The target is a bacterial aspartate kinase, or possibly one domain of it.

Target sequence: MLTLRRLNDTFAIHRWPVDSAIPAAAFSASWFSITRTDEELSLVIPSYITLPSTHRSDGWQALAVVGPLDFSLTGILAGLSGTLAQAGISIFAISTFDTDILLIKAEHMEAAMNSLQQAGYRIESAPTPTALT

Starting minibinder sequence: SRREILEELKELAKEIAAKAEREGDPELLSFGHMSDLYAFAIEEAESERQAQELIRQGIEYAEAQPDSEDVRRVLKLLREARRAQ

Co-folded model of the target and the binder:
Amino acid sequence: MLTLRRLNDTFAIHRWPVDSAIPAAAFSASWFSITRTDEELSLVIPSYITLPSTHRSDGWQALAVVGPLDFSLTGILAGLSGTLAQAGISIFAISTFDTDILLIKAEHMEAAMNSLQQAGYRIESAPTPTALT
Amino acid sequence: SRREILEELKELAKEIAAKAEREGDPELLSFGHMSDLYAFAIEEAESERQAQELIRQGIEYAEAQPDSEDVRRVLKLLREARRAQ
Repeated sequence: MLTLRRLNDTFAIHRWPVDSAIPAAAFSASWFSITRTDEELSLVIPSYITLPSTHRSDGWQALAVVGPLDFSLTGILAGLSGTLAQAGISIFAISTFDTDILLIKAEHMEAAMNSLQQAGYRIESAPTPTALT
Repeated sequence: SRREILEELKELAKEIAAKAEREGDPELLSFGHMSDLYAFAIEEAESERQAQELIRQGIEYAEAQPDSEDVRRVLKLLREARRAQ
């Protein structure tokens, strides 16, 4: 059984031209993901880090696969993305050495978690006393 | 023109970042990086309103920094960009 954890922050995805500086402020974030190609500099970062960009997508929330994942495992991201695609939910996916992180627009997060649970995935949540006590 | 001013700002920002790396000055490095990002964001603006808002934010950011020759040079270019429209 694969378990995902909802992360606390809201994220922005920034796009700059390839010659742009990588901001030192990013290292103050709880985490960030940066990708530089021949065509763009792309940065995923918590929204509490304010950066100037014209091309930006705001309002992302995150589910992280509870890891670490072994490189020999197959189909993990394909299963997650396939389940969400069937629900019509767009994602932005990040793979790291240990795990995968799915970014999902805040307005779709509840539907995404429901669809994943129906598919047999477990979603961890913060401890709460909401269950009858 | 605004485009020429922004190209000068990118060059200045890179100069500042390179100096900061040589001197081991993390605050100056951050200032150089942010100045560079403001220049790119302003250049990519899709309307004059968006450009002016980014310029305003860049000026506010630079004014919050400790006074220095580097900060004054960046402010001068941002204020010129505001006027150039």

All structures and outcomes here are computed, not measured, and come from evaluating the interfaces of predicted complexes.

The first mutant is F40L. In the template, the best design so far, F40 on helix 2 rests against the target's P17, D19 and S20. Predicted binding after F40L is worse than that of the template. The mutant has no reliable bound pose, so its contacts are unknown, but leucine may cover this loop less well than a flat ring. F40 stays.

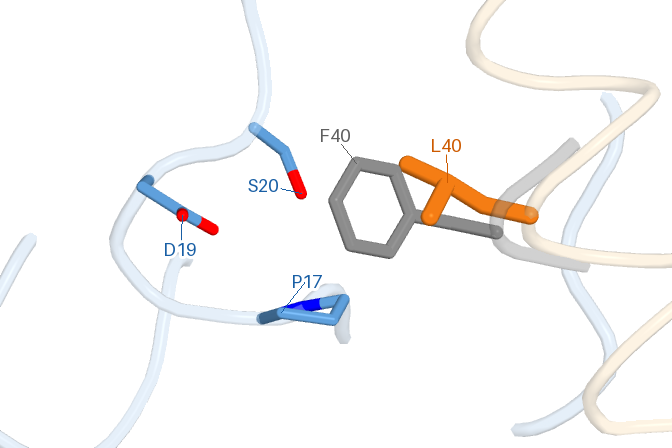
F40L beside target P17, D19 and S20, with the old side chain in gray, the new one in orange and target residues in blue. Each close-up shows one of several predicted models, with close polar atoms joined by dashes; the text goes by what most predictions agree on, which may be fewer bonds.

Next comes H33Q/L37I/Q50E. On helix 2, H33 touches target A21 and P23 and hydrogen-bonds to the backbone of I22 and A24, while L37 sits against W16, P23 and P52. Q50, on helix 3, grazes target T54. When these substitutions enter the template, predicted binding declines. The pose is uncertain, and although losing the histidine ring or reshaping the leucine could spoil the fit, neither can be singled out.

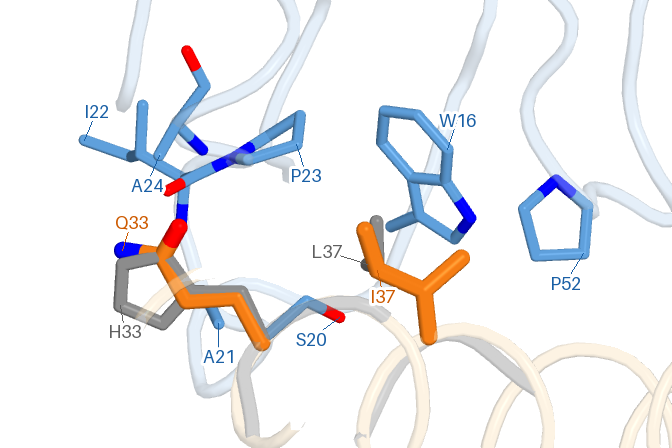
H33Q and L37I, overlaid on the template's pose, near target W16, A21, I22, P23, A24 and P52.

D36L/E44S/Q50H changes Q50 along with two acids on helix 2. D36 contacts target A21 and hydrogen-bonds to its backbone; E44 forms a salt bridge with target R15 and lies against P17, T54 and H55. This mutant is predicted to bind worse. Its placement is unresolved, but leucine cannot hydrogen-bond through its side chain and serine cannot form a salt bridge, so either loss may contribute.

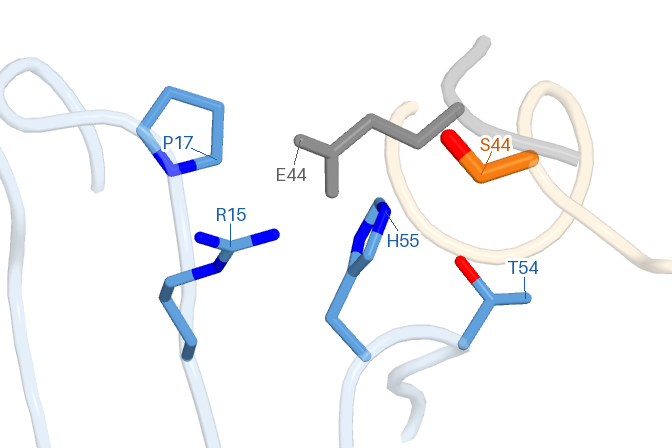
E44S with target R15, P17, T54 and H55.

E44K alone reverses the charge of the residue paired with target R15. Carrying it, the modelled complex appears less stable than the template's. No dependable pose emerges. A plausible cause is that attraction to the arginine becomes repulsion, and the template keeps E44.

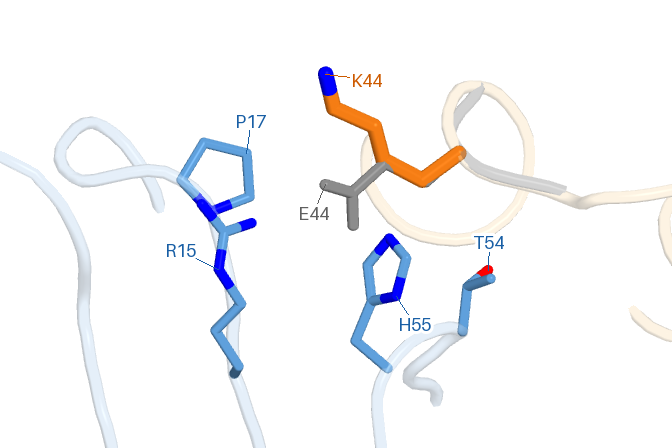
E44K, overlaid on the template's pose, near target R15, P17, T54 and H55.

L37Y/Y38D/L54F alters the binder's L37, which meets target W16, P23 and P52, its Y38, which leans on P52, and its helix 3 residue L54, which brushes target T54. The predicted result is much poorer binding. The model cannot place the mutant with confidence. Tyrosine may crowd the leucine's site and aspartate offers proline little nonpolar surface, though their effects are not separated.

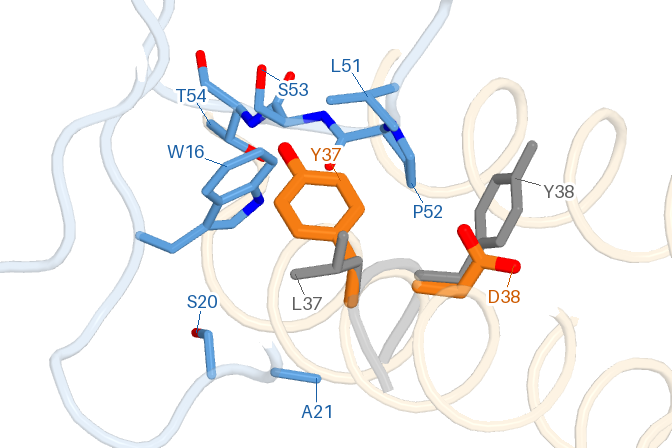
L37Y and Y38D, overlaid on the template's pose, near target W16, L51, P52 and S53.

In S30H/Y38W/F40L, the helix 2 residue S30 starts with no consistent target contact, Y38 touches target P52, and F40 covers P17, D19 and S20. Computed binding after these substitutions is worse than the template's. The bound arrangement is unclear. F40L was unfavorable alone and could account for this, so the mutant says little about the other two substitutions.

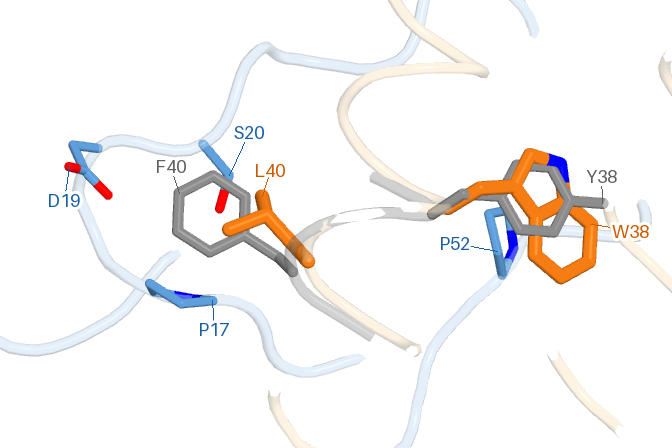
F40L and Y38W with target P17, D19, S20 and P52.

Y38F removes just the hydroxyl from the ring lying against target P52. When it is introduced, predicted binding holds steady. F38 still meets P52, suggesting that the ring makes the useful contact and the hydroxyl is dispensable. With no clear gain, the template retains Y38.

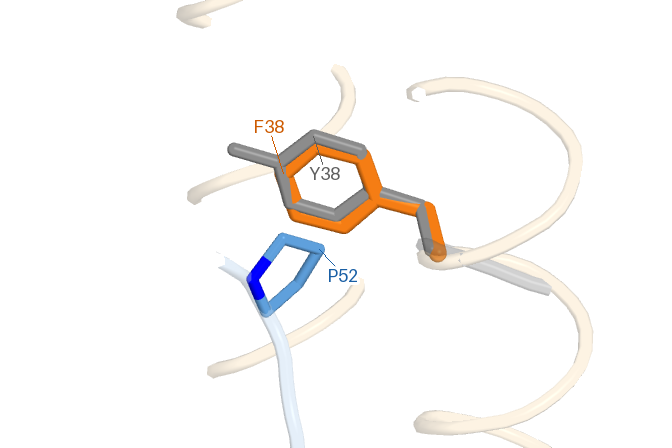
Y38F beside target P52.

H33M/A41V/E44N spans much of helix 2. H33 lies along target residues A21 to A24, A41 touches S53 and makes a backbone hydrogen bond with T54, and E44 pairs with R15. The mutant is expected to bind worse. It lacks a trustworthy pose; giving up both the histidine's hydrogen bonds and the salt bridge may be responsible, which leaves valine's own effect unknown.

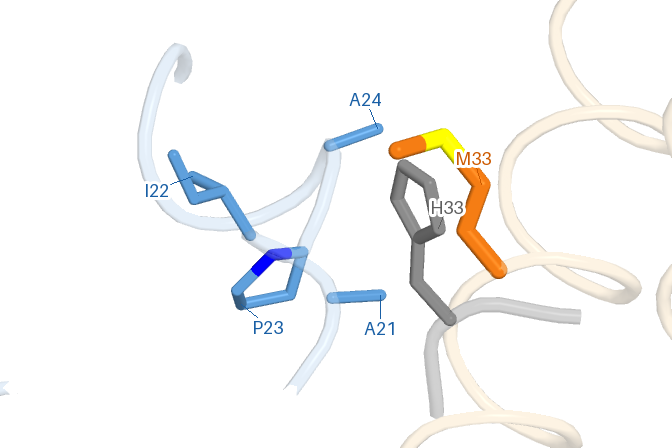
H33M with target A21, I22, P23 and A24.

H33N replaces only the histidine that touches target A21 and P23 and bonds to the I22 and A24 backbone. With this substitution, the predicted complex appears less stable. Its geometry is uncertain. Asparagine can hydrogen-bond, but glutamine and methionine also appeared in poorer mutants, so the ring's particular shape and reach may matter.

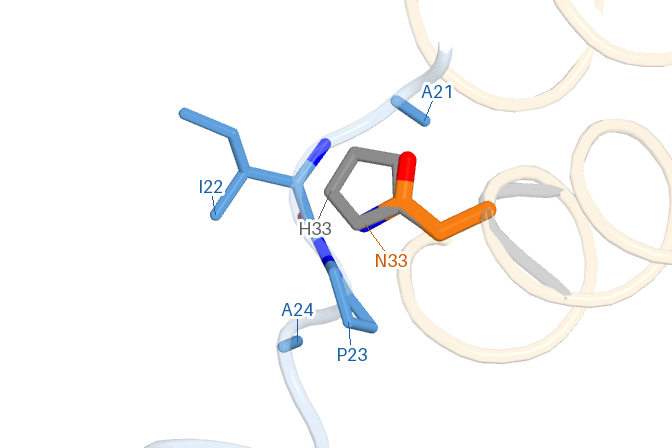
H33N, overlaid on the template's pose, near target A21, I22, P23 and A24.

Q50Y puts an aromatic ring on helix 3, where glutamine only skims target T54. The prediction for Q50Y is poorer binding. There is no convincing pose, and so light an original contact does not explain the decline. The template keeps Q50.

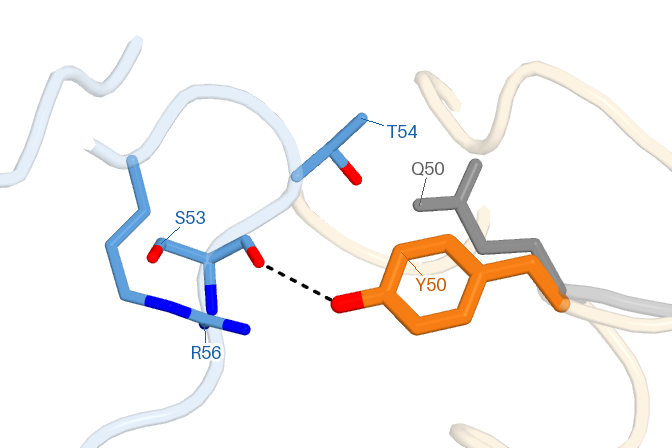
Q50Y with target S53, T54 and R56.

E44Y exchanges the glutamate that pairs with target R15 and touches P17, T54 and H55 for a larger, neutral residue. Modelled binding after E44Y is worse than the template's. Again the pose is in doubt. Like lysine, serine and asparagine, tyrosine removes the negative charge, which this template seems to favor near R15.

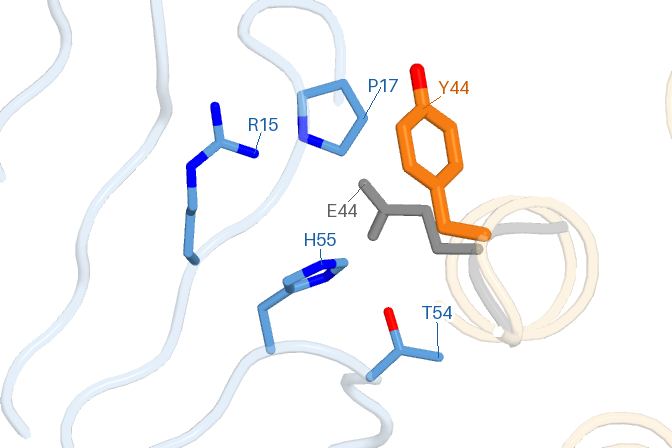
E44Y with target R15, P17, T54 and H55.

M34W/D36S/E46Q changes M34, which meets target P52 from helix 2, D36, which bonds to the target's A21 backbone, and the loop residue E46, which grazes target H55. When they are introduced together, computed binding declines. The mutant is not reliably positioned. Tryptophan might be too bulky or serine too short, but the cause cannot be assigned.

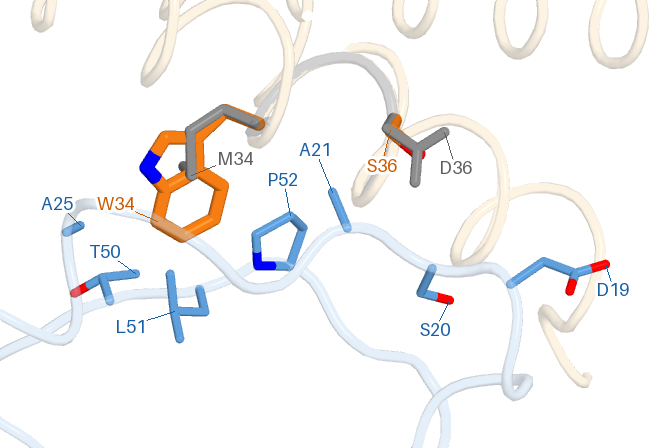
M34W and D36S, overlaid on the template's pose, near target D19, S20, A21, L51 and P52.

L37F changes only the leucine nestled among target W16, P23 and P52. This mutant is predicted to bind much worse. No well-defined pose is found. Together with the large decline in the tyrosine-containing mutant, this suggests a snug site that cannot accommodate an aromatic ring. L37 stays.

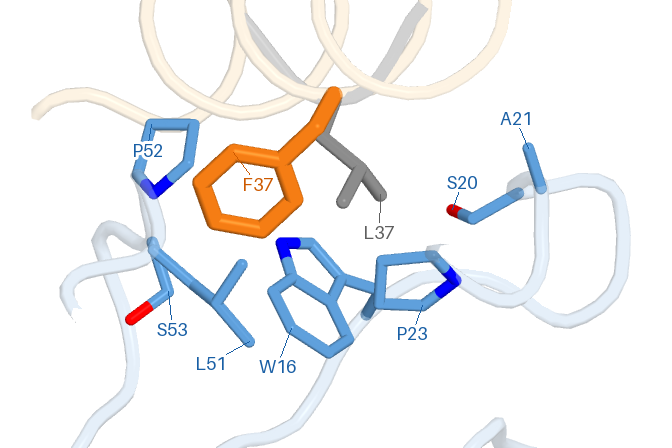
L37F, overlaid on the template's pose, near target W16, P23, L51 and P52.

A45R/E46R/L54I involves three marginal contacts: the binder's A45, in the loop after helix 2, and its L54 both brush target T54, while E46 brushes H55. Carrying these substitutions, the modelled complex appears far less stable. Its pose is unreliable, and the old contacts hardly explain so large an effect. Two added arginines near a surface bearing R15 may be unfavorable. The template is still the starting design.

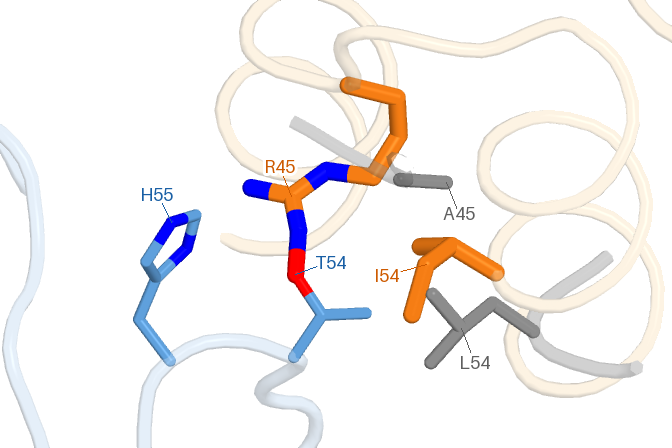
The binder's L54I and A45R near target T54 and H55.

S30D puts an acid on helix 2, where serine has no lasting contact with the target. The predicted outcome is greatly improved binding. D30 rests against target A24 and hydrogen-bonds to its backbone, probably because the carboxylate reaches an amide that serine does not. The binder's M34 also gains contact with P23, while H33 loses its P23 contact and its bond to A24, and D36 loses its bond to A21. The new anchor seems to outweigh these losses, and this mutant becomes the template.

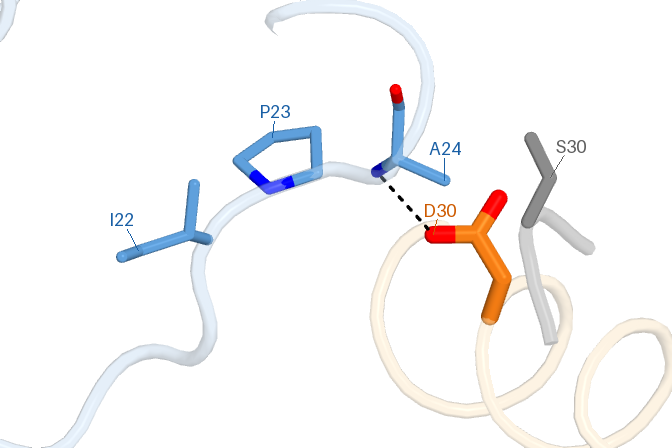
S30D with target I22, P23 and A24.

D36R/A41L/R56E is built on that template. Here the binder's D36 and its helix 3 residue R56 have no consistent target contacts, while A41 touches target P52 and S53 and makes a backbone hydrogen bond with T54. Predicted binding after these substitutions is far better than the template's.

R36 forms a salt bridge with target D19, and L41 lies against P17, P52, S53 and T54, without the earlier backbone bond. E56 makes no regular contact. Elsewhere on the binder, L37 gains contact with P17, E46 hydrogen-bonds to H55 and Q50 to the T54 backbone, while M34 loses P23 and L51. Complementing the target's charge and filling space between its loops are both plausible benefits, but no mutant tests either alone. All three substitutions are carried forward.

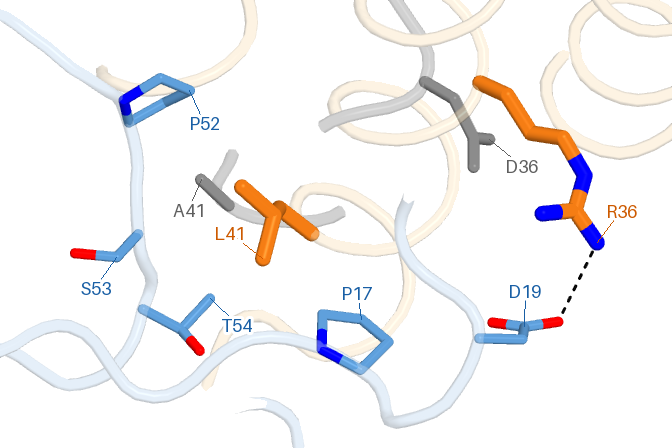
A41L and D36R with target P17, D19, P52, S53 and T54.

The best design overall is S30D/D36R/A41L/R56E, with a confidently modelled interface and far better predicted binding than the start.

Final sequence: SRREILEELKELAKEIAAKAEREGDPELLDFGHMSRLYAFLIEEAESERQAQELIEQGIEYAEAQPDSEDVRRVLKLLREARRAQ

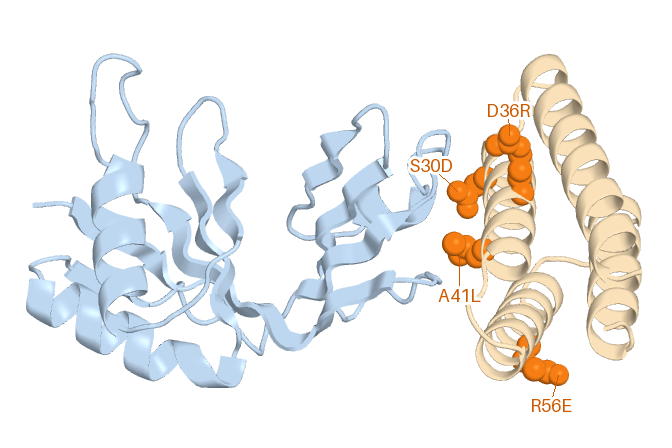
The final complex, with the target in pale blue, the binder in pale orange and side chains that differ from the start as orange spheres.

The predictions favor a binder whose helix 2 lies across two target stretches, W16 to A24 and P52 to H55. At the center they favor leucine at binder position 37, against W16 and P17, with M34 and a tyrosine or phenylalanine at 38 against P52. Around this nonpolar core, the best-supported gain is aspartate at 30, bonding to the A24 backbone, with histidine kept at 33 beside A21. Arginine at 36, facing D19, and leucine at 41, between the loops, are supported only as a set with E56. The binder's E46 and Q50 add hydrogen bonds to target H55 and T54.

Above all, the predictions argue against an aromatic ring at 37 and against the combination that puts arginines at 45 and 46. They also disfavor asparagine at 33, tyrosine at 50, leucine at 40, and lysine or tyrosine at 44. Those lessons come from the starting design and may not all transfer, since the final interface no longer shows F40's contacts or E44's salt bridge.